A nanobody against a bacterial SufE-like protein

The target was a bacterial SufE-like protein with this sequence: MASWEQLFRHLVQQAKSLPEYPAECRDDDHLVGGCEAKVWLWLDTSDVEAVVIRFDSESRIVRGLLALLQQRLDGCPVAEIAAFDIDAFYRAEGLDNALSPSRSNGLYQVAKTLKLRVVQHRT

The starting nanobody, numbered sequentially along its chain, was: QVQLVQSGGGLVQAGGSLRLSCAASVRLSSIAIMGWYRQAPGKQRELVADIFIDGNTEYADSGKGRFTISRDNAKNTVYLQMNRLKPEDTAVYYCHADELEYLFRDAWGQGTQVTVSS

A model of the two together, with the target as the first chain:
Amino acid sequence: MASWEQLFRHLVQQAKSLPEYPAECRDDDHLVGGCEAKVWLWLDTSDVEAVVIRFDSESRIVRGLLALLQQRLDGCPVAEIAAFDIDAFYRAEGLDNALSPSRSNGLYQVAKTLKLRVVQHRT
Amino acid sequence: QVQLVQSGGGLVQAGGSLRLSCAASVRLSSIAIMGWYRQAPGKQRELVADIFIDGNTEYADSGKGRFTISRDNAKNTVYLQMNRLKPEDTAVYYCHADELEYLFRDAWGQGTQVTVSS
Repeated sequence: MASWEQLFRHLVQQAKSLPEYPAECRDDDHLVGGCEAKVWLWLDTSDVEAVVIRFDSESRIVRGLLALLQQRLDGCPVAEIAAFDIDAFYRAEGLDNALSPSRSNGLYQVAKTLKLRVVQHRT
Repeated sequence: QVQLVQSGGGLVQAGGSLRLSCAASVRLSSIAIMGWYRQAPGKQRELVADIFIDGNTEYADSGKGRFTISRDNAKNTVYLQMNRLKPEDTAVYYCHADELEYLFRDAWGQGTQVTVSS
């Protein structure tokens, strides 16, 4: 059973595992819309069987959430990412106990944007 | 929505000290992480120090041993004491907070210029 403190400590630790983001792509074109906190997303779909996913944010809590998502989806085929079930992810990571509006807000917007951009082969 | 109001800063000679303050519009018990970032011209904004809701602190290497973060829960305020300042500490300093229970929502202060002359 995780408390808010345990979740936040877990997220801060997970944030340390987030792979380095390409500095030259830390621009407005790579921002995810609909997030109050800034989130940058970079993709490499040159191998449709193993998509490279990179995220960045200045918030360490957000970076922790992005690290969980990146761990789940990095290296996966385009088709698998496009079919990704964000609600199942929320439950598996215990986020549904957070009482935040995350389903209608930030993490949902990140997942939606990721799915759209991966099928568009947008970097 | 949390508002962060900064005070302190200014021009100081190398070797001097400054204390930055950041007052939150909510009780600090509703903030998971609060702290300080800085941005020099042409650089990315970088972490300086923060304090977690449980009181644990973290410091970037650039200020470790010279900077101390603290809080006063009664005043809803976090402080950054900066000692033995160097010209390379010159930057705009920003207060930052991650709210408890809001997963993709953070707040930034307005920024405070710190200039360290040699």

All structures and effects on binding were computed predictions, not measurements.

The first mutant, D50->E, lengthened an acid in the binder's CDR2 loop that formed a salt bridge with target R60. Predicted affinity was essentially unchanged, and the parent sequence was kept. Glutamate made the same bridge, suggesting that the pairing tolerated either length.

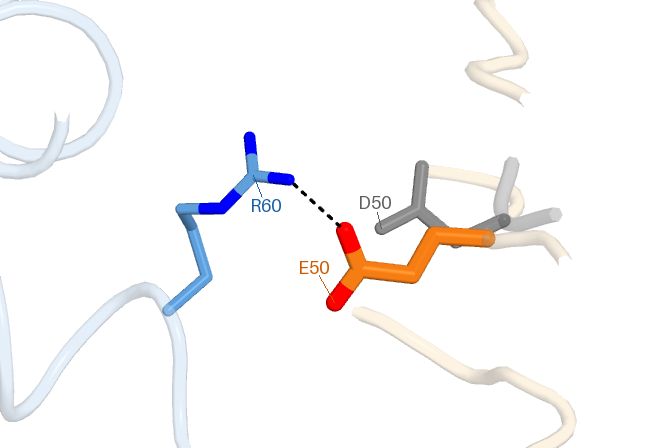
D50->E beside target R60, with the old side chain gray, the new one orange and target residues blue. Only one of the repeated predictions is pictured each time, with dashes for its possible hydrogen bonds; the description keeps to bonds found in a majority of the models.

D54->N removed the charge from a CDR2 residue paired with target R9. Predicted affinity was lower, and the replacement was dropped. Asparagine lay against target E5 instead, and the binder's framework lost contacts with target R26 and E58. The missing salt bridge probably contributed, since an amide keeps the shape of aspartate but has less attraction for arginine.

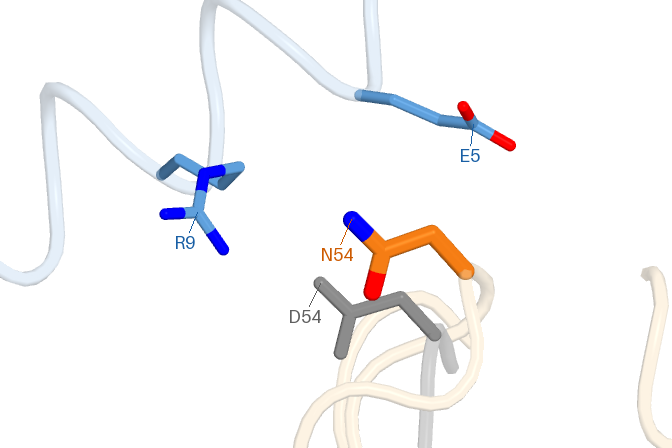
D54->N with target E5 and R9.

D50->I exchanged the acid paired with target R60 for a branched hydrocarbon. This mutant had higher predicted affinity and became the parent sequence. Isoleucine only grazed target V12 and R60, and binder E58 also lost its bridge to R60. The contacts did not explain the gain, though isoleucine may have avoided the cost of stripping water from a charged group.

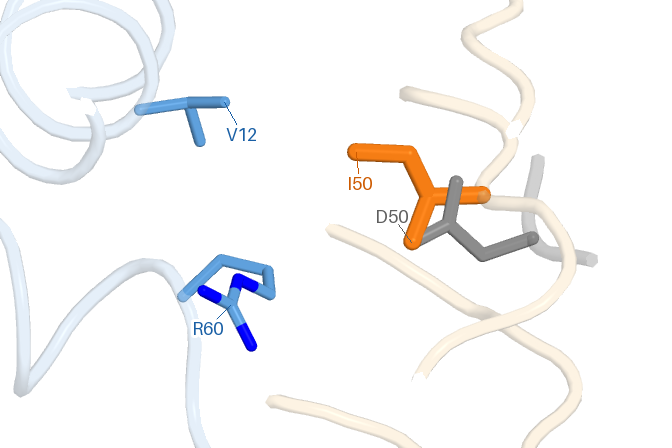
D50->I with target V12 and R60.

I33->Y + Y102->H altered a CDR1 residue resting on target I61 and a CDR3 residue in faint contact with target R103. Predicted affinity was much lower, so neither replacement was kept. Tyrosine lay against target R60 and I61 and hydrogen-bonded to the R60 backbone, while histidine remained peripheral. Binder F52, I53 and L103 lost contacts with target R9, E5 and L65, respectively, although other contacts formed. The new ring at position 33 may have shifted the loops, but neither replacement was tested alone.

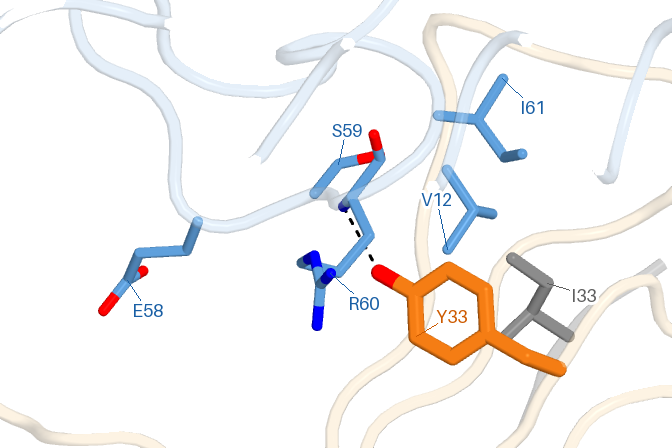
I33->Y with target V12, S59, R60 and I61.

F104->Y added a hydroxyl to a CDR3 ring nestled among target V39, V62, L65, G106, L107 and V110, at a position whose backbone hydrogen-bonded to target E36 and A37. Predicted affinity fell far below that of the parent sequence, which was retained. The mutant could not be placed reliably on the target. This nonpolar pocket probably offered the hydroxyl too little room or no hydrogen-bonding partner.

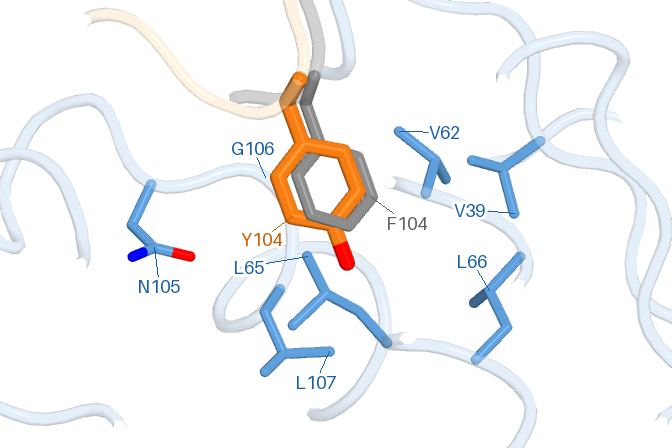
F104->Y among target V39, V62, L65, G106 and L107.

In E58->D + Y102->N, the binder's glutamate had formed a hydrogen bond with target Q13 and a salt bridge with K16, while its tyrosine had only brushed target R103. Predicted affinity was higher, and both replacements entered the parent sequence. Aspartate kept just the K16 bridge, and asparagine had no lasting target contact. Binder I50, F52 and D54 gained contacts with target V12, F8 and E5, respectively, while binder L103 left target L65. A subtle resettling of CDR2 may have helped.

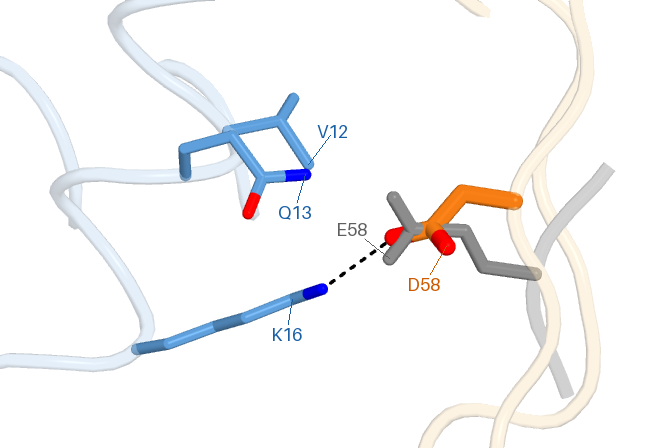
Binder E58->D with target V12, Q13 and K16.

I50->V trimmed one carbon from a side chain that now rested on target V12. The result was a much lower predicted affinity, and isoleucine stayed. Valine lost the V12 contact and scarcely reached target R60, and binder D54 no longer lay against target E5. Nonpolar character alone was apparently insufficient here, and reach seemed to matter too.

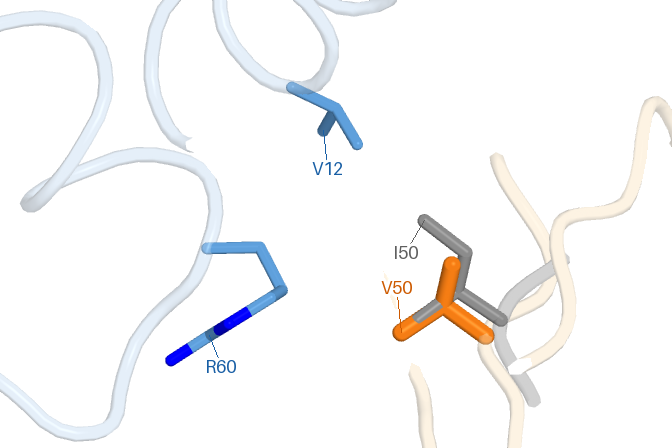
I50->V with target V12 and R60.

D58->E restored the longer acid at the binder position paired with target K16. Predicted affinity was about the same, and the parent sequence kept aspartate. Glutamate held the bridge and recovered the hydrogen bond to target Q13, to no evident benefit. Because the two acids were interchangeable, the earlier joint gain probably came from Y102->N, although that residue had no stable contact to account for it.

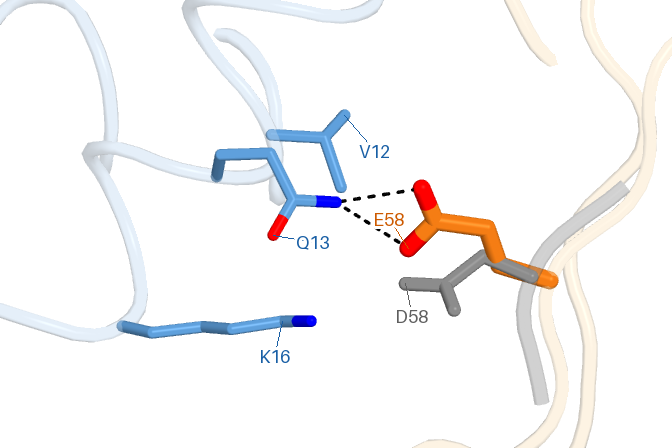
D58->E with target V12, Q13 and K16.

A32->V + F104->I enlarged a CDR1 residue touching target F8 and replaced the ring in the target pocket around V39, V62 and L65. The pair was discarded, its predicted affinity being far lower. No dependable binding geometry emerged. Isoleucine may have filled the pocket less well than a flat ring, but crowding by valine at position 32 could also have been responsible.

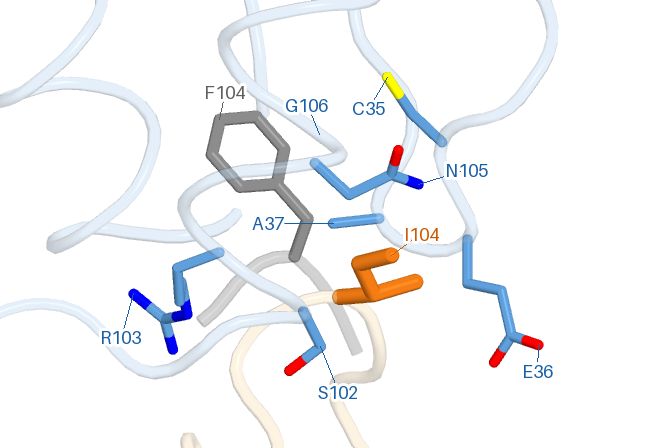
F104->I with target C35, E36, A37 and G106.

F52->L put a smaller, aliphatic side chain in place of a CDR2 ring lying across target F8, R9 and V12. Predicted affinity was higher, making this the new parent sequence. Leucine touched the same residues, and binder I50 now also pressed against target R60. This helical surface apparently needed no aromatic partner, and the reduced bulk may have let neighbouring side chains settle closer.

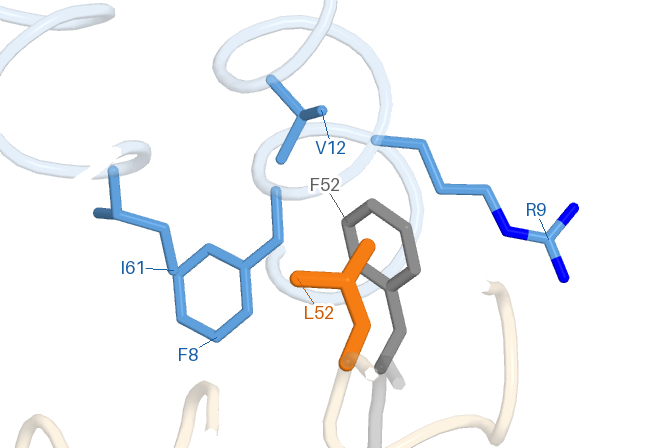
F52->L with target F8, R9, V12 and I61.

E101->Y + R105->I removed two charges from CDR3. Binder E101 had made a salt bridge with target R103 and used its backbone to hydrogen-bond to S102 and R103, while binder R105 had paired with target E36. Predicted affinity came out lower, and the parent sequence stood. Tyrosine only skimmed target W4, A98 and R103, and isoleucine touched E36 without a charge to offer it. Binder L52 and I53 also lost contact with target F8. The lost polar interactions were a plausible cause, with each replacement's share unknown.

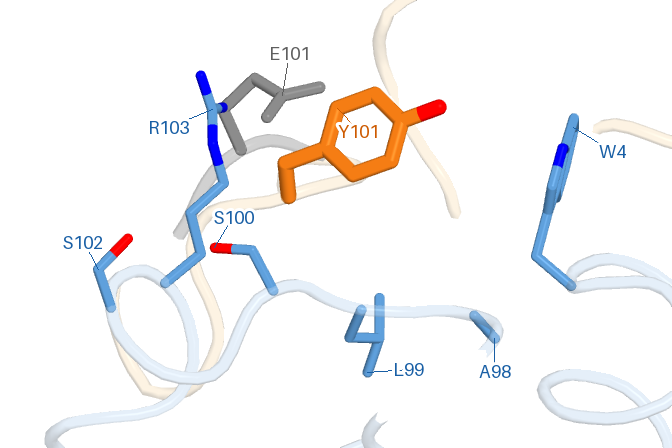
E101->Y with target W4, A98, S102 and R103.

H96->Y + D98->H enlarged two CDR3 residues beside target S59, which the histidine had touched and the aspartate had hydrogen-bonded. Predicted affinity was much lower, and both were set aside. The new H98 still bonded to S59, but Y96 made only glancing contact with target R60. Binder L47 lost contact with R60 and binder I53 with target F8, while binder D58 gained a bridge to R60. Space around S59 may have been too limited for the larger pair.

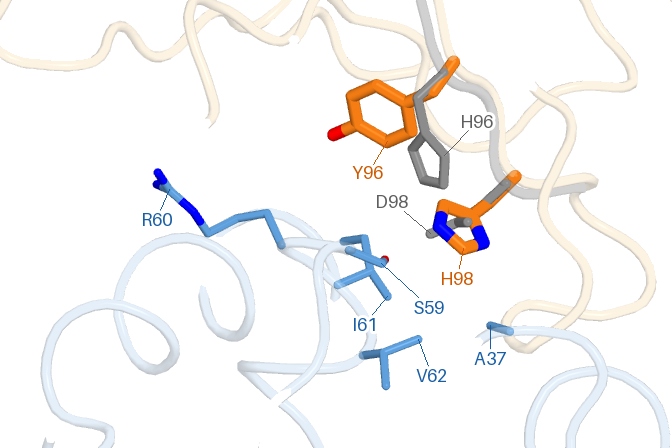
H96->Y + D98->H with target A37, S59, R60 and I61.

I50->D returned the original acid to a position now in contact with target V12 and R60. With predicted affinity lower, isoleucine was again retained. Aspartate re-formed the salt bridge to R60, and binder D58 switched from target K16 to R60 as well, while binder H96 left target S59. Charge pairing here seemed worth less than the fit of isoleucine, though it may have given partial compensation that valine could not.

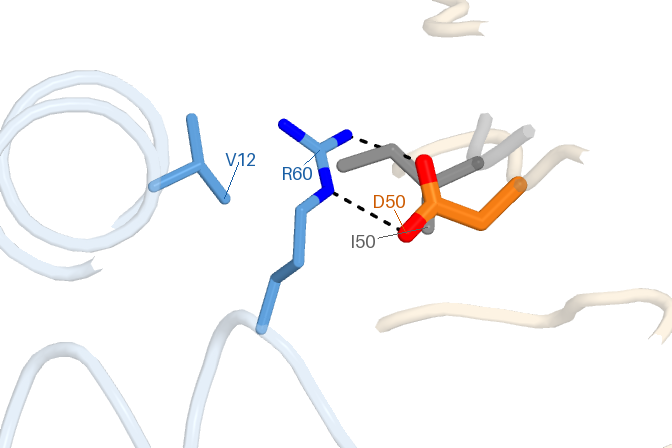
I50->D with target V12 and R60.

I50->R placed a long, positive side chain where isoleucine met target V12 and R60. This mutant had far lower predicted affinity and was not carried forward. Its position on the target was too uncertain for contacts to be assigned. Repulsion from R60 and excess bulk were both likely explanations.

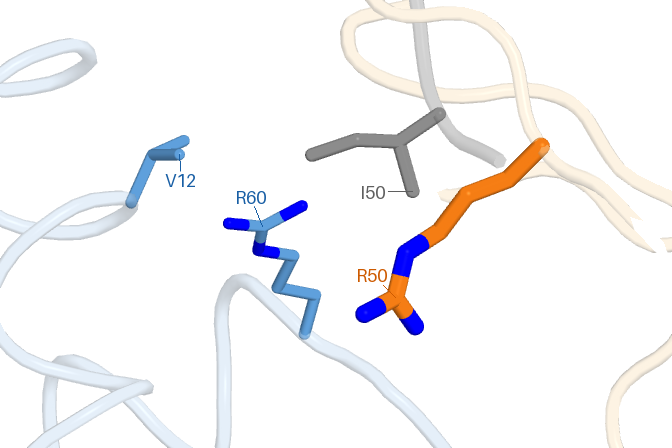
I50->R with target V12 and R60.

L100->W + R105->E enlarged a CDR3 residue lying against target W4, F8 and R103, and reversed the charge paired with target E36. Predicted affinity was lower than for the parent sequence, which remained in place. Tryptophan preserved the leucine's contacts, including a backbone hydrogen bond to R103, but glutamate set a negative charge next to E36. Binder Q1 gained a hydrogen bond to E36, and binder E101 lost its backbone bond to R103. Repulsion was the simplest interpretation, although a cost from tryptophan could not be excluded.

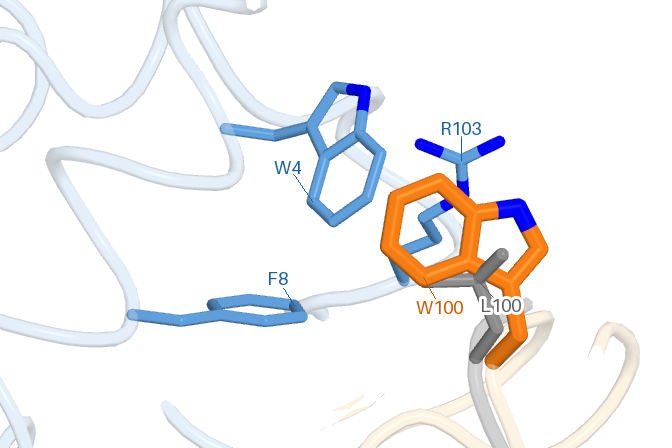
L100->W with target W4, F8 and R103.

The best design carried D50->I + F52->L + E58->D + Y102->N. It had a confidently modelled interface and much higher predicted affinity than the starting nanobody. Its sequence was: QVQLVQSGGGLVQAGGSLRLSCAASVRLSSIAIMGWYRQAPGKQRELVAIILIDGNTDYADSGKGRFTISRDNAKNTVYLQMNRLKPEDTAVYYCHADELENLFRDAWGQGTQVTVSS

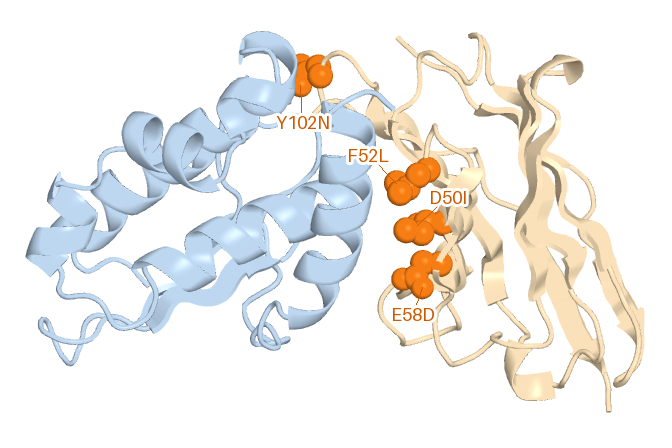
The final complex, with the target pale blue, the binder pale orange and side chains that differ from the start as orange spheres.

Against this target, the predictions favored closely fitted nonpolar side chains on the binder: phenylalanine at 104 in the target pocket around V39, V62 and L65, isoleucine at 50 between target V12 and R60, and leucine at 52 against target F8, R9 and V12. Around these they favored complementary charges, with aspartate at 54 facing target R9 and either acid at 58 facing target K16. Binder E101 and R105 opposite target R103 and E36, and binder H96 and D98 beside target S59, also appeared worth keeping, though the evidence came only from paired replacements. At the peripheral position 102, asparagine seemed preferable to tyrosine.

The predictions disfavored a hydroxyl on the ring at 104, a neutral amide at 54, and a shorter or charged side chain at 50, especially valine or arginine. Mutants that included added bulk at 32, 33 or 96 and 98, or loss of the positive charge at 105, also had lower predicted affinity.